The target was bacterial uL22, a protein of the large ribosomal subunit, which helps hold the ribosomal RNA in its folded shape. The sequence used may be a single domain of it:
MRKNEADAFSVLRYARVSPKKLLFVVKDLQGKNALEVLEKLKFVRRKSARYLEKVIRSAIANAEHNKNIPADQLFIKSIVIGRGPMYKRWKPAAYGRATPIRRRTSHIFVYLERRLPE

The binder was a 73-residue helical miniprotein, starting from this sequence:
QEPSEEEQKEFDEAMAVFYEAGESGEGDPEGTRIVLEAARRNPEVIEVAQDLYEAANLNTSFLERIKRLLAEE

Co-folded model of the target and the binder:
């Protein structure tokens, strides 16, 4: 067993949510059971929670498929929020004009580790 | 624009190697091979690894070595 090896990993690139909004949700998820985190996120009414659910589920699937690790033994080692590109969008404004708006994106890195009950 | 299941798996493996090497401050030959192959196929691998290293404040020695190796080719 190598130190620092994550048992499962997934990344979601170009999530259409700002890093700041993700960080507010991510704040206290480190070290917790991944399935328990998913149950908790279901009741968080923010777009950031939906992105986090997607990435965490992908990481669990990677662990189950690639390493045959039961999902209930997976814990969040780390969630890292990287800065993605910024997109320009246009929305309708008064007098038939369009107003430019900037939308930030994020990369979401999820690292899971197996912890055996002891 | 969405990667195939195989492309996403390769990307995930490369990021795992980068994360582990950035935490320890060292990589190994197998990890080096994995990230080089992934980066050759998809230049985003390096760009996203840089974002990961900045966001997690990881030790850059492995990432810089990989960038140097790619530049030598």
């Amino acid at each position: 067993m190598r130190k620092n090896e994550a048992d499962a990993f997934s990344v979601l690139r170009y999530a259409r949510v700002s890093p700041k909004k993700l960080l507010f949700v991510v704040k206290d998820l480190q070290g917790k059971n991944a399935l328990e985190v998913l149950e908790k996120l279901k009741f968080v009414r923010r777009k950031s929670a939906r992105y986090l659910e997607k990435v965490i589920r992908s990481a669990i699937a990677n662990a189950e498929h690639n390493k045959n690790i039961p999902a209930d033994q997976l814990f969040i080692k780390s969630i890292v929020i990287g800065r993605g590109p910024m997109y320009k969008r246009w929305k309708p404004a008064a007098y038939g004009r369009a107003t430019p708006i900037r939308r930030r994106t994020s990369h979401i890195f999820v690292y899971l580790e197996r912890r055996l009950p002891e | 624009q969405e990667p195939s299941e195989e492309e996403q798996k390769e990307f995930d493996e490369a990021m795992a190697v980068f994360y582990e090497a950035g935490e320890s401050g060292e990589g190994d030959p197998e990890g080096t091979r994995i990230v080089l192959e992934a980066a050759r196929r998809n230049p985003e691998v390096i760009e996203v690894a840089q974002d990961l290293y900045e966001a997690a404040n990881l030790n850059t020695s492995f990432l810089e070595r990989i960038k140097r190796l790619l530049a030598e080719e």

The site on uL22 is built mostly from strands. Phe9, Phe109 and Tyr111 give it a greasy, aromatic surface, with Val11 and Val80 adding to it. Arg13, Arg83 and His107 bring polar and basic character, and a neighboring target helix offers Lys54, Ser58 and Asn62. The binder met this surface with two of its helices. From helix 1, Phe11, Met15, Ala16 and Tyr19 lay against the strands, while Asp12 hydrogen-bonded to Asn62 and to the backbone of Val11. From helix 3, Glu44 formed a salt bridge with Arg13, and Val48, Leu52 and Ala56 covered His107, Phe109 and Val80. Everything here, from the structures to the verdicts on binding, came from computed models of the complex and the scores of their interfaces; nothing was measured. Each round tested one mutation on the best design so far, called the reference.

The first round tried F11G in helix 1. Following F11G, the binder was predicted to bind the target more weakly, so the starting design remained the reference. Phe11 had sat against the target's Val11 and Arg13. With glycine there, the model gave no reliable placement of the binder, so no new contacts could be read. The likely reason is the loss of a whole hydrophobic side chain from the interface.

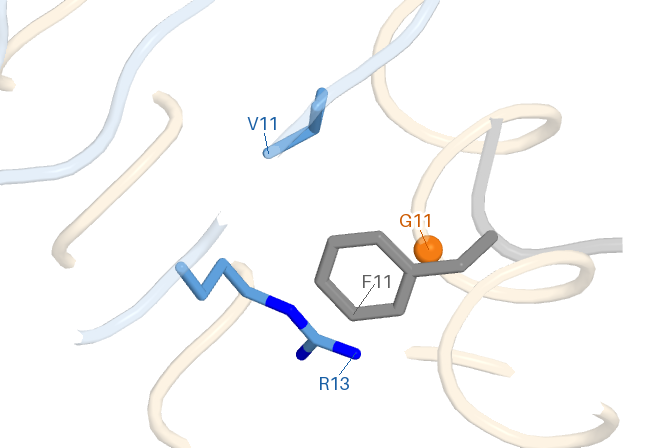
Close-up of F11G, with the old side chain in gray, the new one in orange and target residues Val11 and Arg13 in blue. Throughout, dashed lines are the polar contacts of just the one model drawn; the discussion ignores those that don't recur across predictions.

Next came M15I, one turn further along helix 1. The predicted direction for binding was downward, and the reference stood. Met15 had rested on the target's Phe9 and Phe109. Isoleucine kept both contacts and even added Val11, so the contact list does not explain the loss. One possibility is that the stiffer, branched side chain fits less comfortably than flexible methionine.

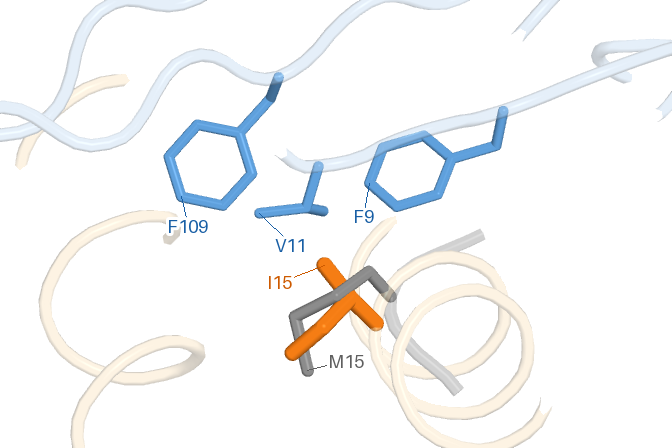
Close-up of M15I, with target residues Phe9, Val11 and Phe109.

The next mutation was A16G, also on helix 1. The A16G variant's predicted binding outperformed the reference, and the mutation was carried forward. Ala16 had lain against the target's Phe9; Gly16 only grazed it. The gain therefore came with less contact at this position, not more. A plausible reading is that the helix runs so close to Phe9 here that the smallest residue suits it best.

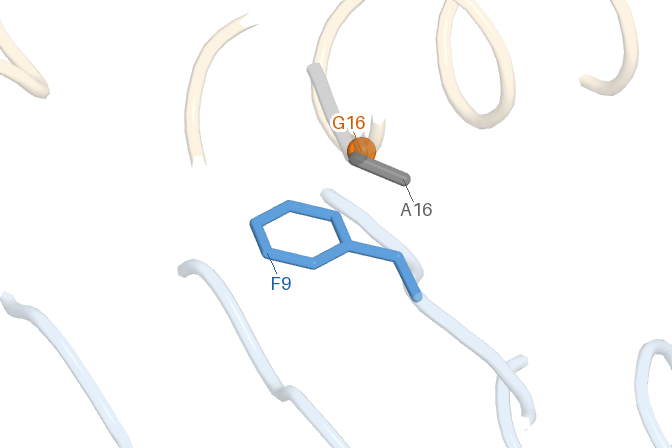
Close-up of A16G, with target residue Phe9.

D12Y followed, now in the background of A16G. It was a probable impairment, and a large one by prediction, so it was dropped. Asp12 had been a busy residue, hydrogen-bonding to the target's Ser10 and Asn62 and to the backbone of Val11. With tyrosine, the modelled complex was too uncertain to show what replaced those bonds. Tyrosine is much bulkier and lacks the negative charge, and either difference could have hurt.

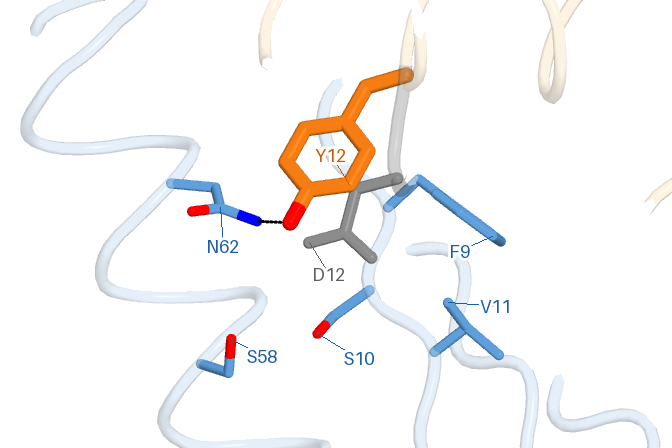
Close-up of D12Y, with target residues Phe9, Ser10, Val11, Ser58 and Asn62.

G16W then returned to the position just changed. Carrying G16W, the binder was predicted to form a far weaker interaction than the reference, which kept its glycine. Gly16 made only slight contact with the target's Phe9, and the tryptophan model settled on no dependable arrangement. Tryptophan could in principle stack on a phenylalanine, but here it was probably too large for the space.

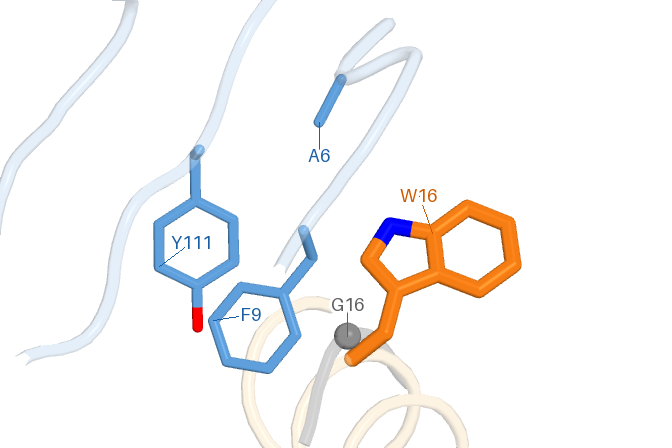
Close-up of G16W, with target residues Ala6, Phe9 and Tyr111.

A55L moved to helix 3. Following A55L, the binder was expected to bind much more weakly, and the mutation was not kept. Ala55 had come only lightly near the target's Val80, Ile81 and Gly82, and the leucine variant had no trustworthy pose to compare. The added bulk probably had nowhere to go at such a close approach.

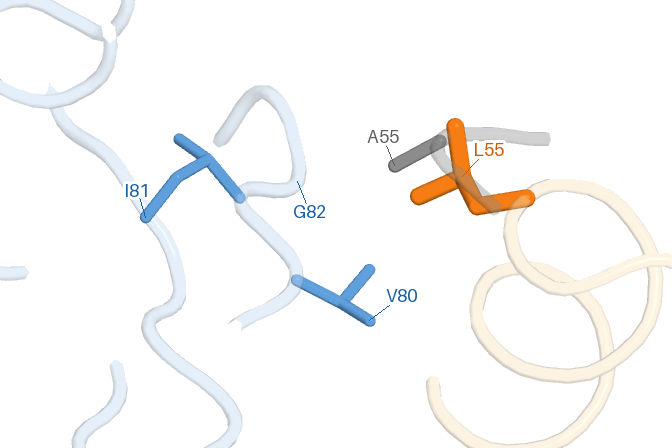
Close-up of A55L, with target residues Val80, Ile81 and Gly82.

The next round tested Y19M, toward the far end of helix 1. The predicted direction for binding was sharply downward, and Tyr19 stayed. It had lain against the target's Phe9 and Tyr111 and hydrogen-bonded to Ser78. Met19 kept only the contact with Tyr111. Methionine is hydrophobic but has neither an aromatic ring nor a hydroxyl, which probably accounts for the loss.

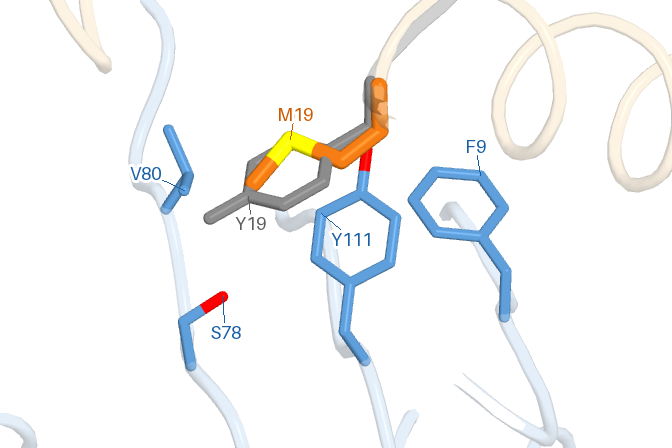
Close-up of Y19M, with target residues Phe9, Ser78, Val80 and Tyr111.

F11L offered a milder change at a position already tested with glycine. The F11L variant's predicted binding paralleled that of the reference, so nothing was carried forward. Leu11 still touched the target's Val11 but no longer Arg13. Elsewhere, Glu44 lost its contacts with the target's Tyr14 and Val48 its contact with His107, while Leu52 gained one with Phe9. Leucine is still a sizeable hydrophobic side chain, which may be why the binder tolerated it.

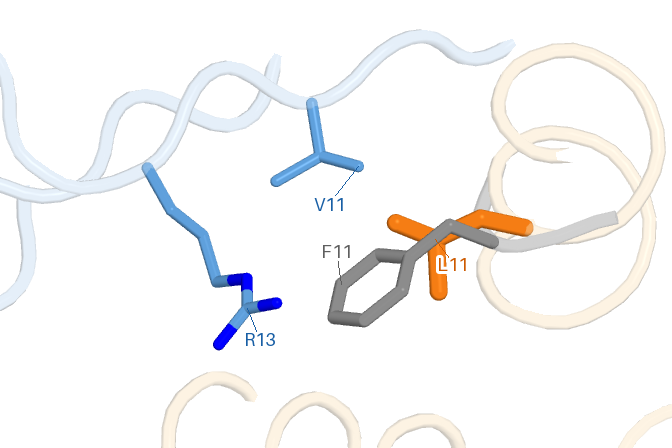
Close-up of F11L, with target residues Val11 and Arg13.

D12E kept the negative charge at position 12 but lengthened the side chain. It was a probable impairment, and aspartate remained. The contacts give no obvious cause: Glu12 was modelled with all of Asp12's hydrogen bonds, plus contact with the target's Val11, and Gln8 gained a hydrogen bond to Arg13. The extra length may simply fit less well, though that is a guess.

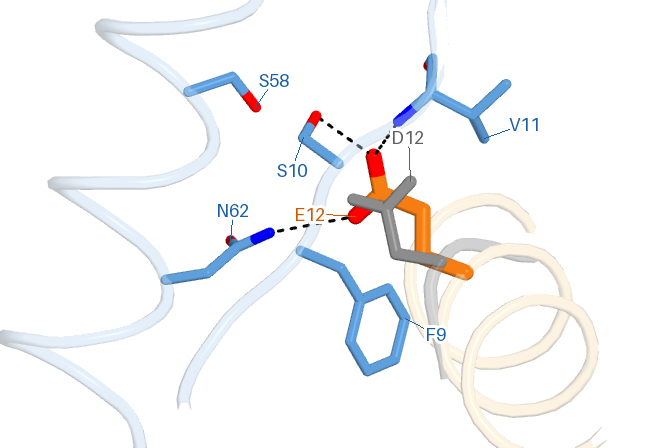
Close-up of D12E, with target residues Phe9, Ser10, Val11, Ser58 and Asn62.

D12N made the opposite test, nearly the same size but without the charge. Carrying D12N, the binder was predicted to interact more weakly than the reference, which again held. The whole pose shifted. Asn12 only brushed the target's Phe9, Asn62 and Asn66, and the old hydrogen bonds were gone. Gln8 lost its bond to the backbone of Val11, Phe11 its contact with Arg13, and Tyr19 its contact with Phe9. Binder residues Glu47 and Asp51 picked up salt bridges with Arg13, but these did not make up the difference, and Glu20 came close to the target's Glu5, a like charge. The missing negative charge is the likeliest trigger.

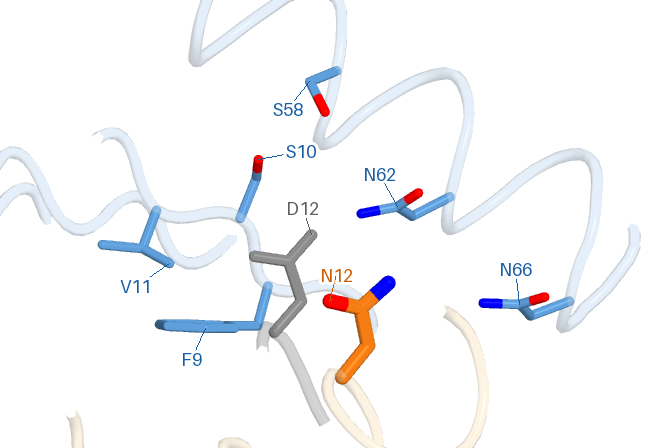
Close-up of D12N, with target residues Phe9, Ser10, Val11, Ser58, Asn62 and Asn66.

E54F was a change in helix 3. Following E54F, the binder was predicted to bind about as strongly as before, and the reference was left alone. Neither Glu54 nor Phe54 held a steady contact with the target. A residue at the edge of the interface can often change this much without consequence.

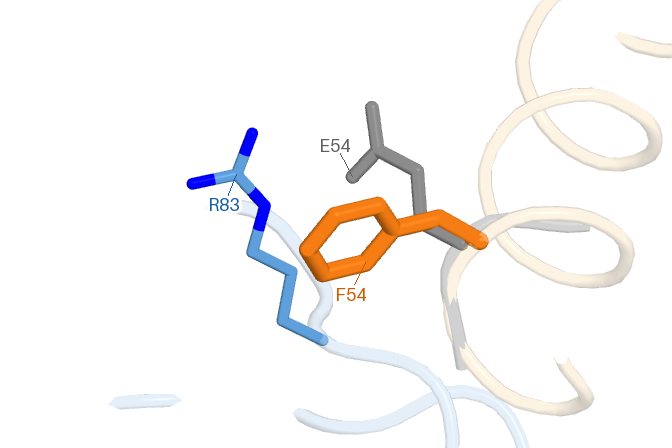
Close-up of E54F, with target residue Arg83.

A56I came two residues later. The predicted direction for binding was downward, so alanine stayed. Both Ala56 and Ile56 lay against the target's Val80, so the contacts alone do not show why. A larger side chain may have crowded a spot that suited a small one.

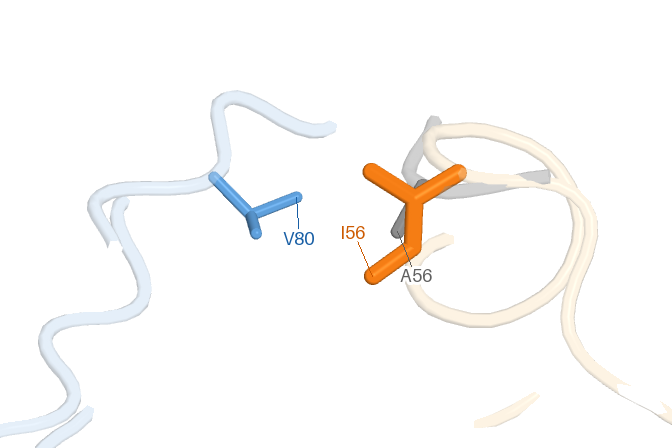
Close-up of A56I, with target residue Val80.

L52K put a charge into the middle of helix 3's hydrophobic face. The L52K variant's predicted binding fell far below that of the reference, and it was rejected. Leu52 had covered the target's Val80 and Phe109; with lysine, no pose was reliable enough to interpret. A positive charge is poorly suited to a greasy patch, especially one with arginine nearby.

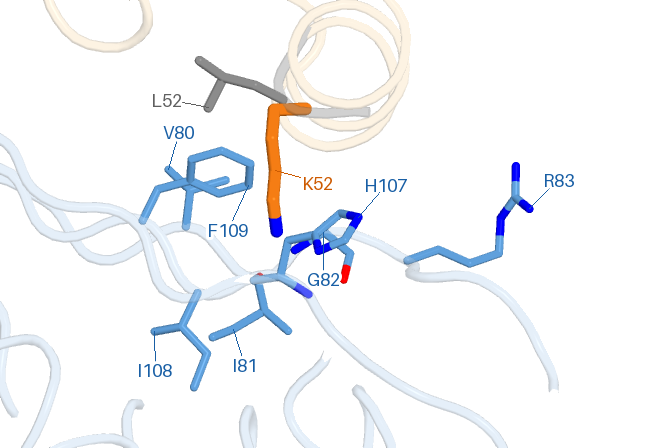
Close-up of L52K, with the variant laid onto the earlier design's pose and target residues Val80, Ile81, Gly82, Arg83, His107, Ile108 and Phe109.

A56N revisited position 56 with a polar side chain. It was a probable impairment, and a large one, leaving Ala56 in place. The alanine had sat on the target's Val80, while the asparagine model was too unsure to give contacts. Asparagine is both larger and more polar than alanine, and neither property suits a valine neighbor.

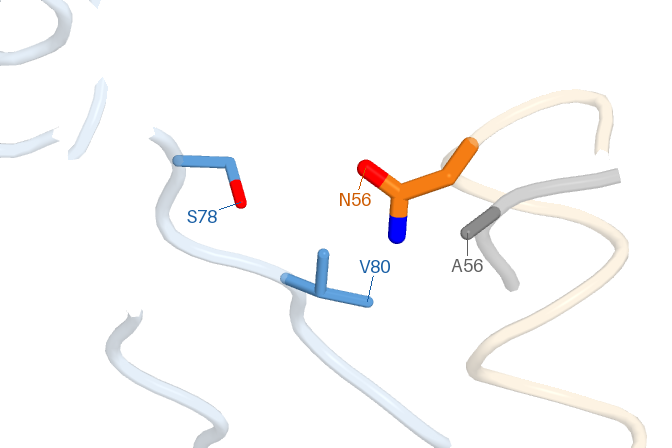
Close-up of A56N, with target residues Ser78 and Val80.

D12F tested an aromatic, wholly nonpolar side chain at position 12. Carrying D12F, the binder was predicted to form a far weaker interaction than the reference, and Asp12 was kept. Its hydrogen bonds to the target's Ser10, Asn62 and the backbone of Val11 had no visible replacement, since the variant's pose was not dependable. Phenylalanine cannot make side-chain hydrogen bonds of that kind, which probably explains much of the drop.

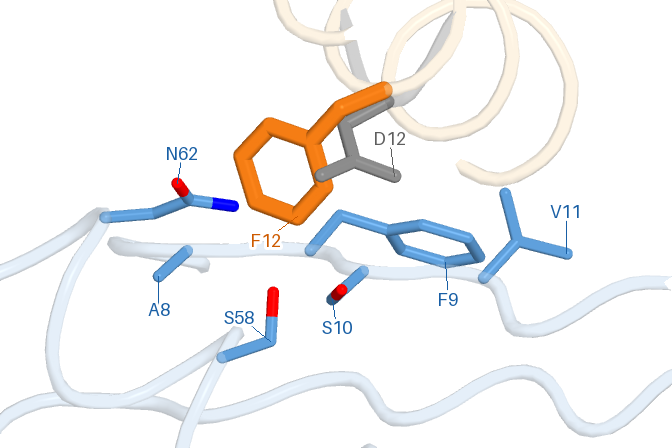
Close-up of D12F, with the variant laid onto the earlier design's pose and target residues Ala8, Phe9, Ser10, Val11, Ser58 and Asn62.

E2K reversed a charge in the loop ahead of helix 1. Following E2K, binding was predicted to be about as strong as before, and the reference did not change. Glu2 had formed a salt bridge with the target's Lys54, and Lys2 found no lasting partner. The bridge probably contributed little, as can happen at an exposed, flexible end.

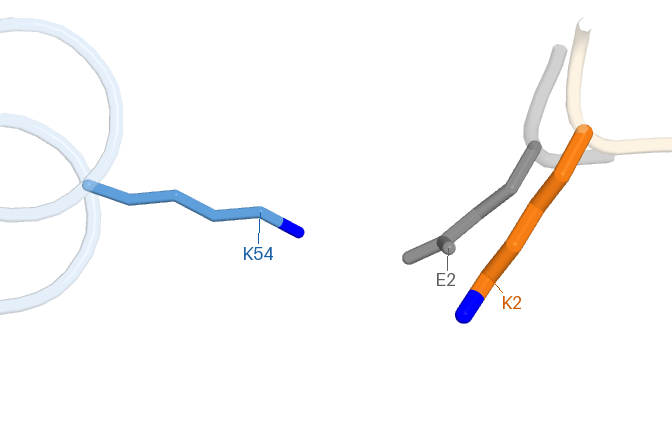
Close-up of E2K, with target residue Lys54.

D51S swapped an acidic residue of helix 3 for a small polar one. The predicted direction for binding was upward, and D51S joined A16G in the reference. Asp51 had lain against the target's His107. Ser51 instead hydrogen-bonded to the backbone of Arg83, and in helix 1 Glu7 gained a salt bridge with Arg13. The smaller, uncharged side chain may fit better here, though how much each new contact mattered cannot be separated.

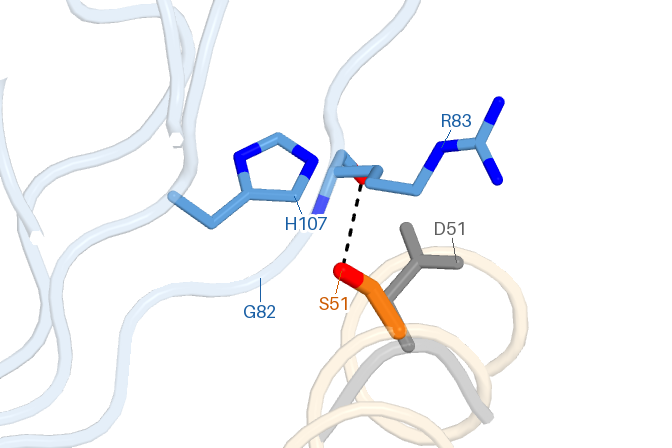
Close-up of D51S, with target residues Gly82, Arg83 and His107.

E72A lay near the binder's C-terminus, in helix 4. The E72A variant's predicted binding paralleled that of the reference, and the mutation was not adopted. Neither side chain had a steady contact with the target, so little effect would be expected.

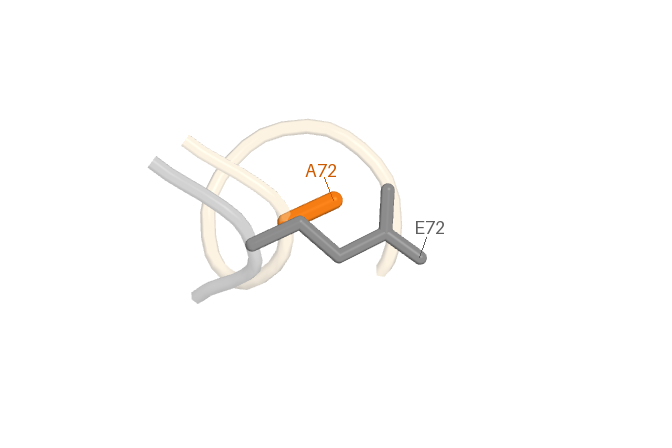
Close-up of E72A, where no target residue is close enough to be drawn.

Y19E placed a charge where tyrosine met the target's aromatic residues. It was a probable impairment, and a large one, so Tyr19 remained. Glu19 still touched Tyr111 but lost Phe9. The salt bridge between Glu7 and Arg13 disappeared too, and Glu20 moved against the target's Glu5. A charged side chain without a ring is a poor match for this aromatic pocket, which is probably the main problem.

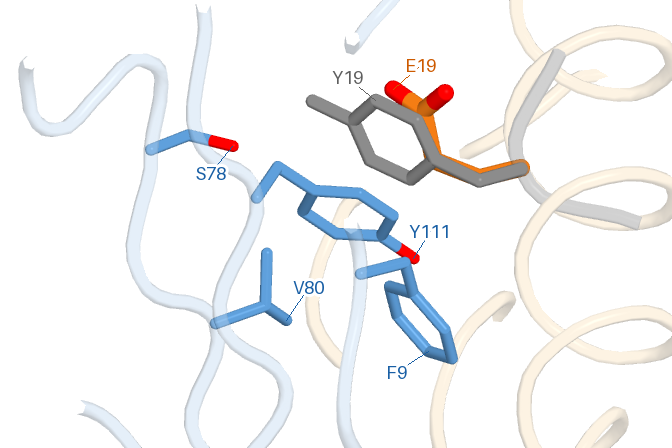
Close-up of Y19E, with target residues Phe9, Ser78, Val80 and Tyr111.

The best design overall was therefore the starting binder with A16G and D51S, predicted to bind far better than the start:
QEPSEEEQKEFDEAMGVFYEAGESGEGDPEGTRIVLEAARRNPEVIEVAQSLYEAANLNTSFLERIKRLLAEE

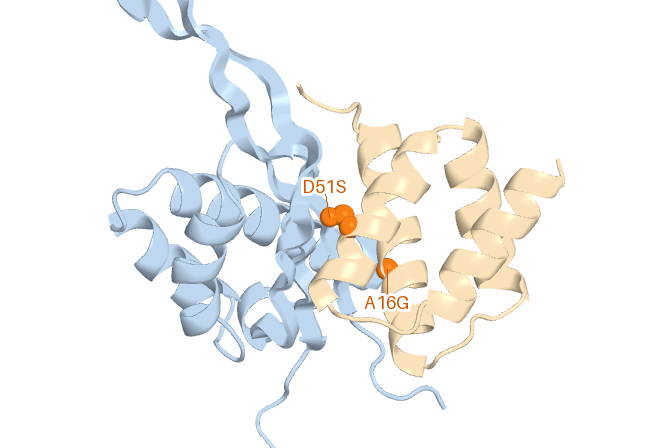
The whole final complex, with the target in pale blue, the binder in pale orange and the side chains that differ from the start shown as orange spheres.

Taken together, the predictions favor a binder that lays two helices across the strands of uL22 and matches each part of them closely. On helix 1, position 12 wants aspartate: lengthening it, removing its charge or replacing it with an aromatic ring all lowered predicted binding, so both its size and its charge seem to matter. Position 19 wants tyrosine against Phe9 and Tyr111, since neither methionine nor glutamate could stand in for it. Position 11 needs hydrophobic bulk, which leucine supplied about as well as phenylalanine but glycine could not. Methionine is the better choice at 15, though only isoleucine was compared with it.

Where the helices come closest, small residues are favored: glycine at 16, and alanine at 55 and 56. Position 52 should stay hydrophobic over Val80 and Phe109; lysine there was strongly disfavored. At 51, serine was preferred to aspartate, perhaps for its reach to the backbone of Arg83. Glu44 and Glu7 both pair with Arg13 in the final model, which fits the target's basic character, but neither was mutated, so their value is untested. Positions 2, 54 and 72 appear tolerant, at least to the single change tried at each. The things to avoid are bulk at the tight spots, charge in the greasy patch, and any swap at Asp12 that gives up its compact negative charge.